Target, an AsnC family transcriptional regulator from Actinomycetota: MVEAFLLIQCDMGTGAAVTGEIRKVPGVVLAHYVTGPYDLVARVEAEDLGTLSKLVDEVQLVPGVTRTMTCPILKV

Starting design, a 70-residue minibinder: SDPEELEDMARELVENAISRIEQVAEENGSDEGIEELLRRAKELKEELDDDPSRVGSIISQVVTIIAKVN

Predicted starting complex, target first:
């Protein structure tokens, strides 16, 4: 099990639609609005790094998403 | 969303931010900017413990700190 935060930036005015689509991506546990250089933060989990990479790719394909940053959660 | 779930995420996010700042300081050396970001992240951790109703504002401030570190 691998876990991470995704910081998600999206086009102006698309936040609600993006949030709805992000929450449908398998492995997205929680997504919440933020202010600042990013528009959303999501907590995600995957079986392994390969699955996490595919999850990030799916998020990046959501219409309106312009940038993502992956912040691995380092737990034992 | 569930308030307890959001608070748990915020707590994890703050810890993630602190760990990232500490790693940057270890790898590249610390300076006044890095120390200020660390101090602010630790303050946000305490604020969350003291007043969980601020969870939304705290999450946004932590995300901003993470963006500045990178």
């Amino acid at each position: 099990m691998v876990e991470a935060f995704l910081l998600i930036q999206c086009d102006m005015g698309t936040g609600a639609a993006v949030t709805g689509e992000i929450r449908k991506v398998p492995g997205v546990v929680l997504a919440h609005y933020v202010t600042g250089p990013y528009d959303l933060v999501a907590r995600v989990e995957a079986e392994d790094l390969g699955t996490l990479s595919k999850l990030v790719d799916e998020v990046q394909l959501v219409p309106g998403v312009t940038r993502t940053m992956t912040c691995p959660i380092l737990k034992v | 969303s569930d308030p307890e779930e959001l608070e748990d995420m915020a707590r994890e996010l703050v810890e993630n931010a602190i760990s990232r700042i500490e790693q940057v300081a270890e790898e590249n050396g610390s300076d006044e900017g890095i120390e200020e970001l660390l101090r602010r992240a630790k303050e946000l951790k305490e604020e969350l413990d003291d007043d969980p109703s601020r969870v939304g504002s705290i999450i946004s401030q932590v995300v901003t700190i993470i963006a500045k570190v990178n």

The site was a face of the target's strands, including F5, L7, L30, H32, V34, V41 and R43, with the neighbouring loops around P37 and P72. The binder lay across it with helices 1 and 3. All structures here, and all gains, losses and ties, were computed rather than measured. Each step changed the template, meaning the best design so far, and was compared with it.

Step 1 made M9Y in helix 1, where the methionine lay against the target's F5, L30 and R43. The variant ranked far lower and could not be placed reliably on the target. A rigid aromatic ring probably did not fit a space that flexible methionine could follow.

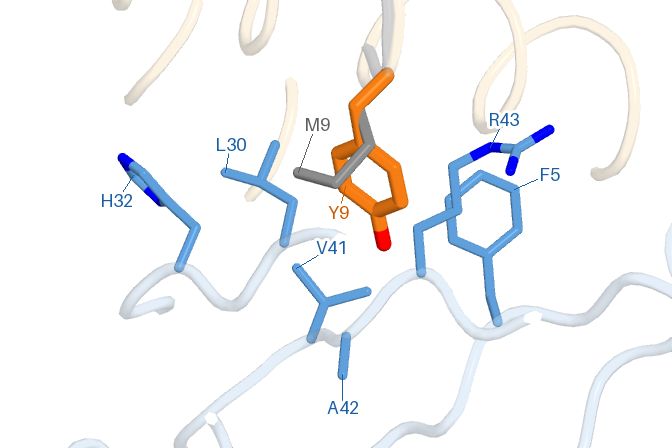
M9Y overlaid on the template's pose near target F5, L30 and R43, with the old side chain gray, the new one orange and target residues blue. In every panel, a dashed line is a polar contact in that particular model; only those that persist from model to model count as bonds in the text.

Step 2 combined I59D and A67P in helix 3. I59 grazed the target's H32, V34 and V41, and A67 rested on its P37 and Y38. The pair came out far behind in the prediction, with no dependable binding geometry. A charge beside valines or a proline disrupting the helix could each have been responsible.

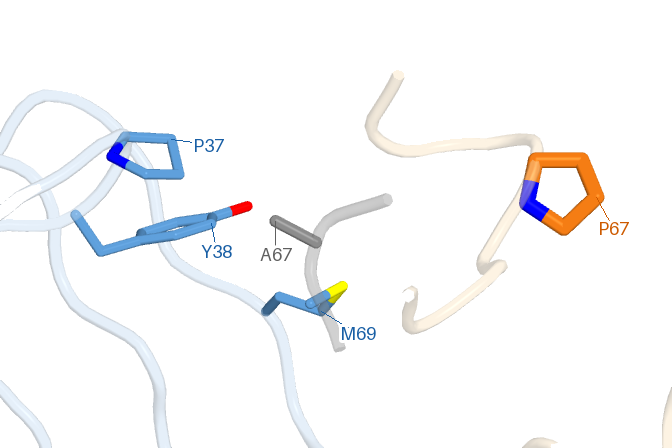
A67P overlaid on the template's pose, with target P37, Y38 and M69.

Step 3 paired N16Q with I66K. N16 touched the target's F5 and hydrogen-bonded to its P72 backbone, while I66 met its L7. The result was far inferior by the score, and its placement was again uncertain. Lysine may have been a poor partner for nonpolar L7, though the two changes were not separated.

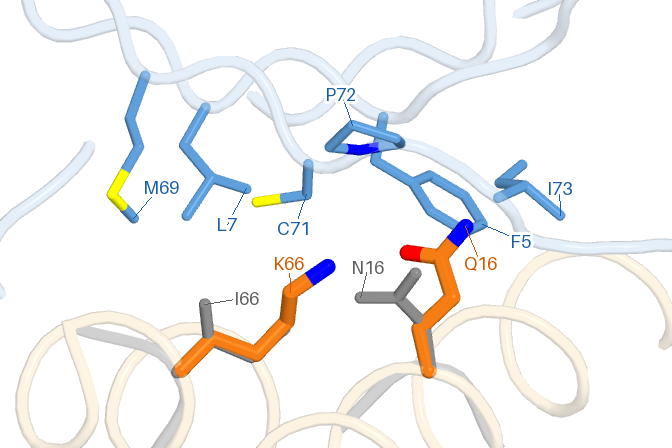
N16Q and I66K overlaid on the template's pose, with target F5, L7 and P72.

Step 4 made E5Q and L6Y. E5 brushed the target's L30, and L6 leaned on its H32. This design ranked much lower. Both new residues kept the old partners, so the contacts did not explain the drop.

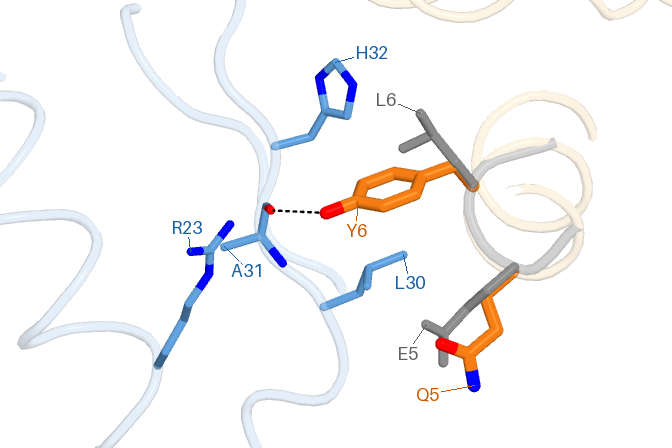
L6Y and E5Q, with target R23, L30 and H32.

Step 5 introduced N16F and A17G, replacing the asparagine at target F5 and P72 and an alanine with no lasting target contact. The pair came out ahead in the prediction and became the template. F16 gave up the hydrogen bond and lay against the target's F5 and C71. Binder E12 added packing to its salt bridge with target R43, while binder I66 lost target L7. Nonpolar contact may have suited this patch better, but the glycine's share was unknown.

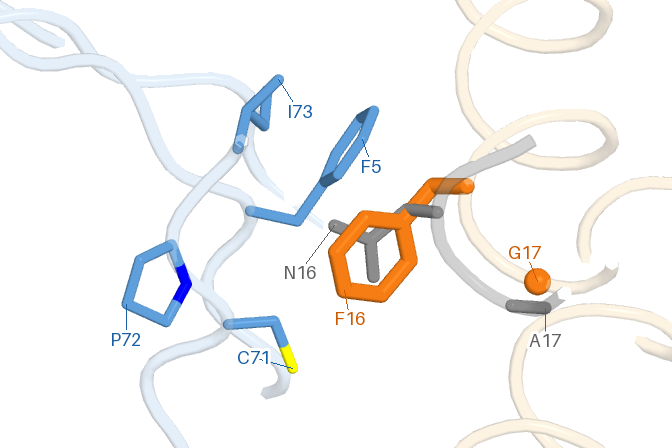
N16F and A17G, with target F5, C71, P72 and I73.

Step 6 tried L6A and L13M, at leucines that touched the target's H32 and F5 respectively. By the score, the variant was much inferior. A6 only skimmed target L30 and H32, while M13 kept F5 and reached V41. Binder I59 gained contact with H32, and E12 lost its packing against R43. Shortening residue 6 was a plausible cause, though methionine may have contributed.

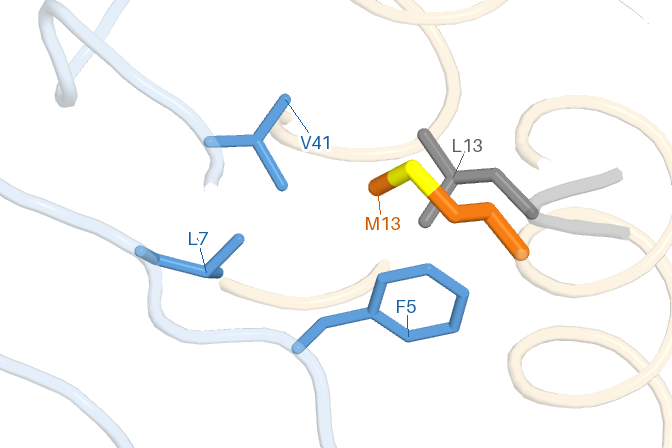
L13M, with target F5, L7 and V41.

Step 7 brought in I21V and G56D, at positions that had no regular contact with the target. The design ranked higher, and both changes were carried forward. D56 hydrogen-bonded to the target's H32, V21 remained out of contact, and binder I66 regained target L7. A carboxylate can accept a hydrogen bond from histidine, which offered a likely explanation, although neither change was tested alone.

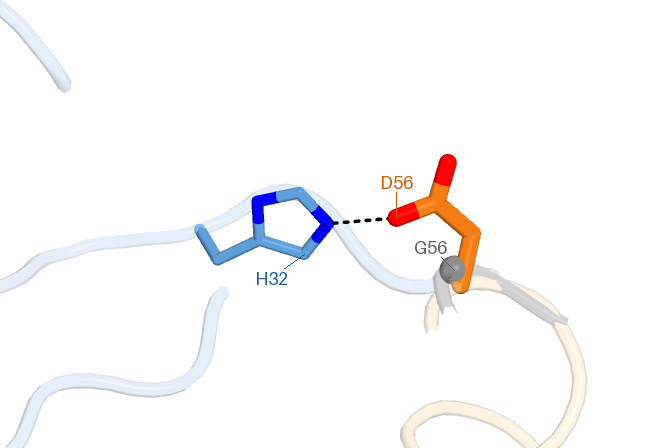
G56D, with target H32.

Step 8 made F16V, where the phenylalanine sat against the target's F5 and C71. Valine proved superior by the score and entered the template. It kept F5 and exchanged C71 for I73. Binder S1 and E5 now reached target L30, and I59 met H32, while V63 lost V41. The smaller nonpolar side chain may have let helix 1 settle more closely along the site.

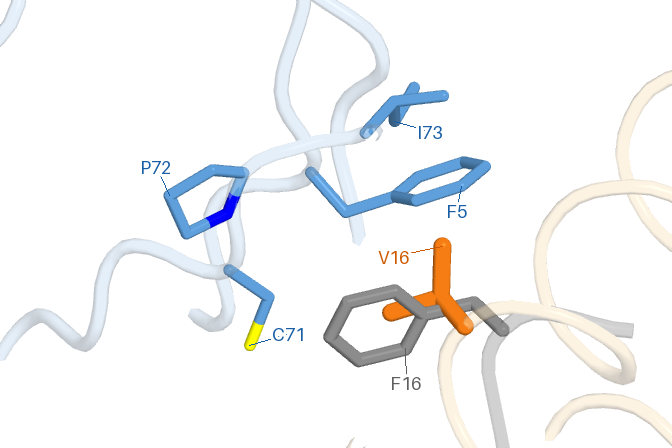
F16V, with target F5, C71, P72 and I73.

Step 9 changed the binder's D31, a loop residue clear of the target, to serine (D31S). The ranking was essentially unchanged, and the template stayed. Serine made no contact either, so the charge here seemed to matter little.

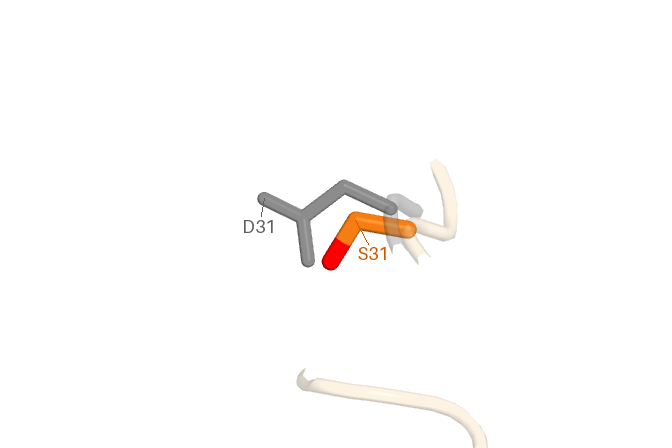
D31S, with no target residue near enough to draw.

Step 10 combined V16T and V63F. V16 touched the target's F5 and I73, and V63 nestled among its L7, V34 and Y38. The prediction put this variant far behind. T16 kept only F5. F63 retained L7 and Y38 but traded V34 for I8 and L40, and binder T64 lost target P37. The large ring may have displaced helix 3, and threonine's hydroxyl may have weakened the nonpolar patch.

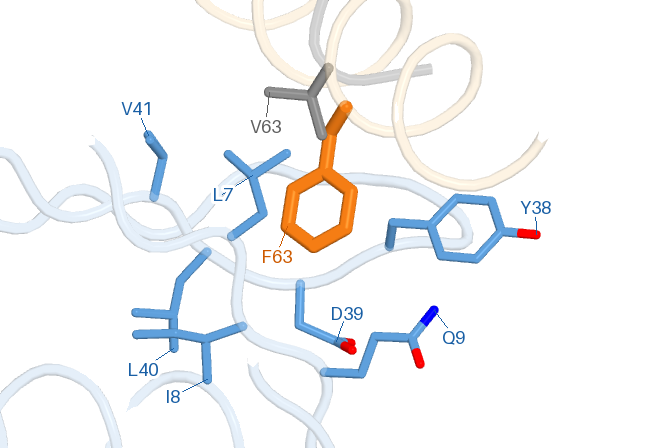
V63F, with target L7, I8, Y38 and L40.

Step 11 made E36R and E43Q in the binder's helix 2, where neither glutamate engaged the target. The variant came out level and was not kept. The new residues also made no contact, which probably explained why the shift in charge was tolerated.

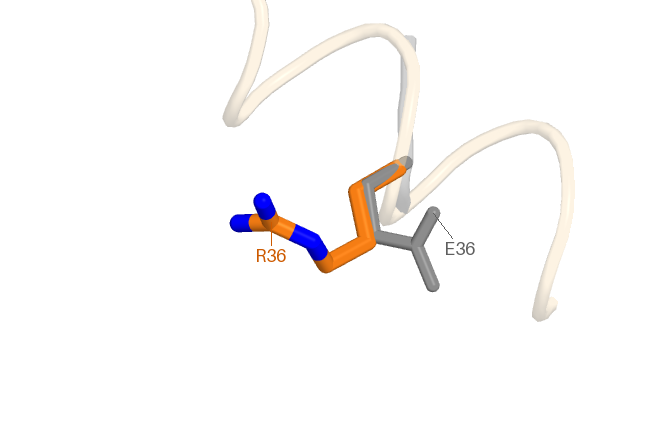
E36R, with no target residue within drawing range.

Step 12 tried D2S and V14T, both at positions without a stable target contact. It ranked about equal to the template, which was retained. Neither replacement engaged the target, and binder E5 lost target L30, suggesting that this contact was dispensable.

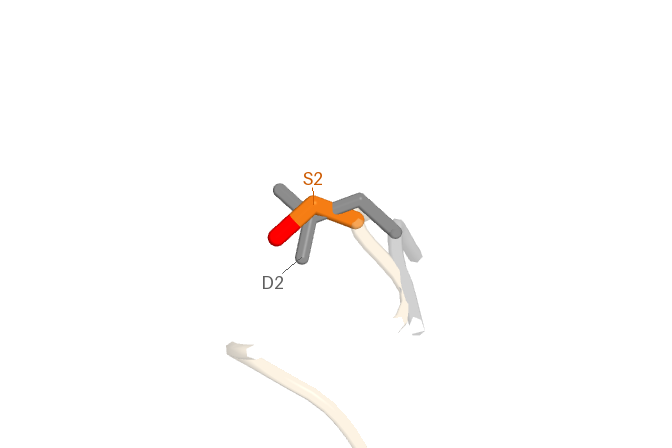
D2S, with no target residue close enough to show.

Step 13 made L6S alone, replacing the leucine against the target's H32. The design ranked lower. Serine hardly reached the histidine, and binder M9 shifted from target R43 toward H32. Binder S60 and V63 gained contacts with target V34 and V41, evidently without making up the loss. Leucine probably covered the ring in a way that a short side chain could not.

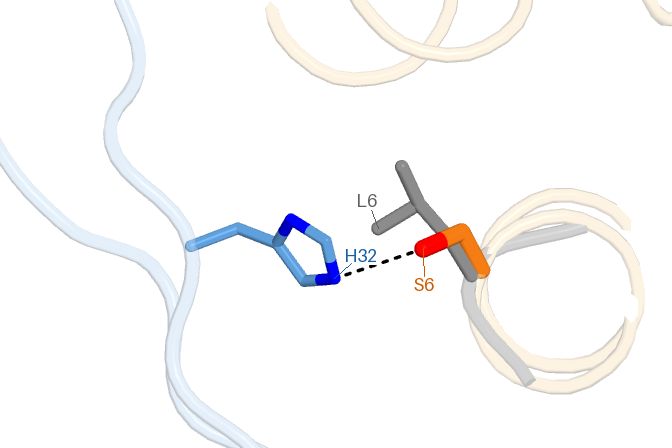
L6S, with target H32.

Step 14 made E22K at a helix 1 position that did not touch the target. The score was about the same, so the template remained. Lysine likewise stayed out of the interface, and a regained contact between binder V63 and target V41 brought no evident benefit.

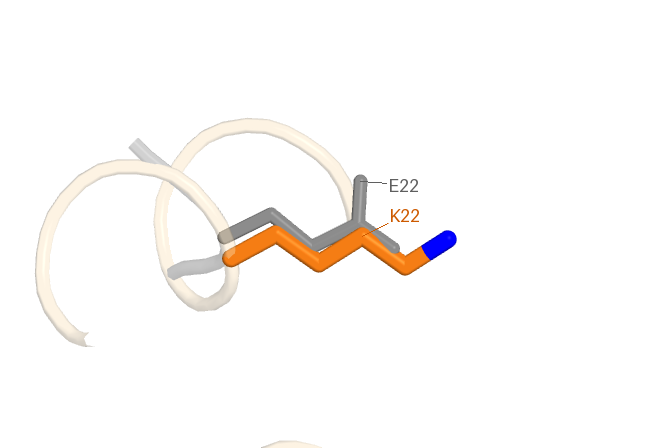
E22K, with no target residue near enough to appear.

Step 15 paired S30M in a binder loop with V69A in helix 3, neither of which had a persistent target contact. The prediction was roughly a tie, and the changes were dropped. Both positions stayed out of contact. Binder V63 gained target V41, while S1 lost L30 and E12 lost a salt bridge to K75, shifts that may have been minor or offsetting.

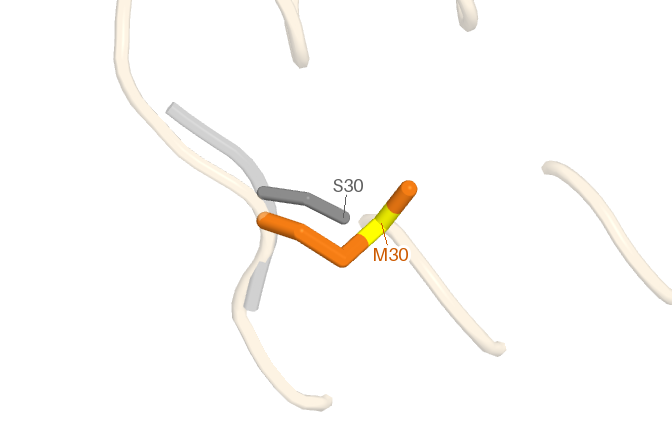
S30M, with no target residue in range.

Step 16 made I59L, where the isoleucine rested against the target's H32. The variant ranked alongside the template and did not replace it. Leucine kept the H32 contact, and binder S60 made additional contact with target T35, while E5 lost L30. These similarly sized nonpolar residues appeared interchangeable here.

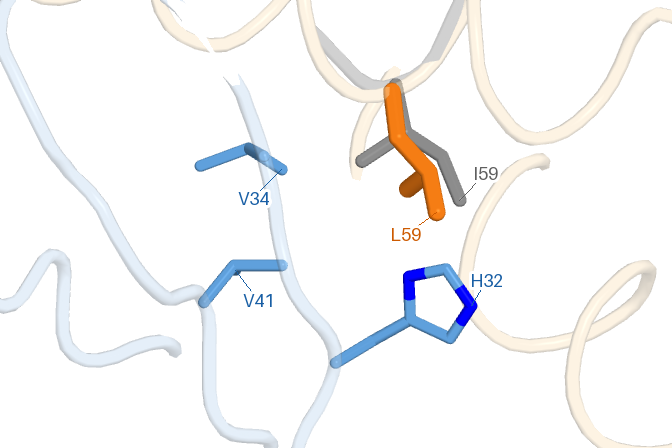
I59L, with target H32, V34 and V41.

The best design overall was the template from step 8, carrying N16V, A17G, I21V and G56D. It ranked far higher than the start, and its interface was predicted with confidence.

Final design: SDPEELEDMARELVEVGISRVEQVAEENGSDEGIEELLRRAKELKEELDDDPSRVDSIISQVVTIIAKVN

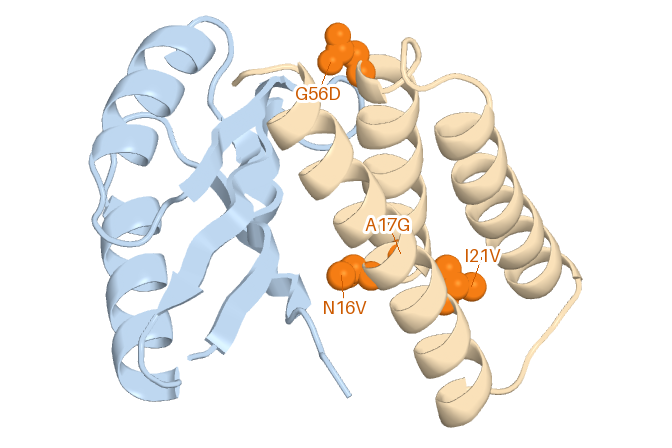
The final complex, with the target pale blue, the binder pale orange and side chains that differ from the start as orange spheres.

The predictions favored nonpolar side chains of moderate size across this target's strands. In helix 1, that meant leucine at 6 against target H32, flexible methionine at 9 among F5, L30 and R43, leucine at 13 on F5, and compact valine at 16 between F5 and I73. In helix 3, the favored design had isoleucine or leucine at 59 by H32, valine at 63 among L7, V34 and Y38, isoleucine at 66 on L7, and small T64 and A67 by the P37 loop. Polar contacts complemented these: binder E12 paired with target R43 and K75, D56 with H32, and S60 with the T35 backbone.

The clearest things to avoid were tyrosine at binder position 9 and serine at 6, and phenylalanine at 16 was less favored than valine. Tyrosine or alanine at 6, phenylalanine at 63, charges at 59 or 66, and proline at 67 were also suspect, though each was seen only alongside another change. Steps that altered only residues remaining outside the interface made little predicted difference.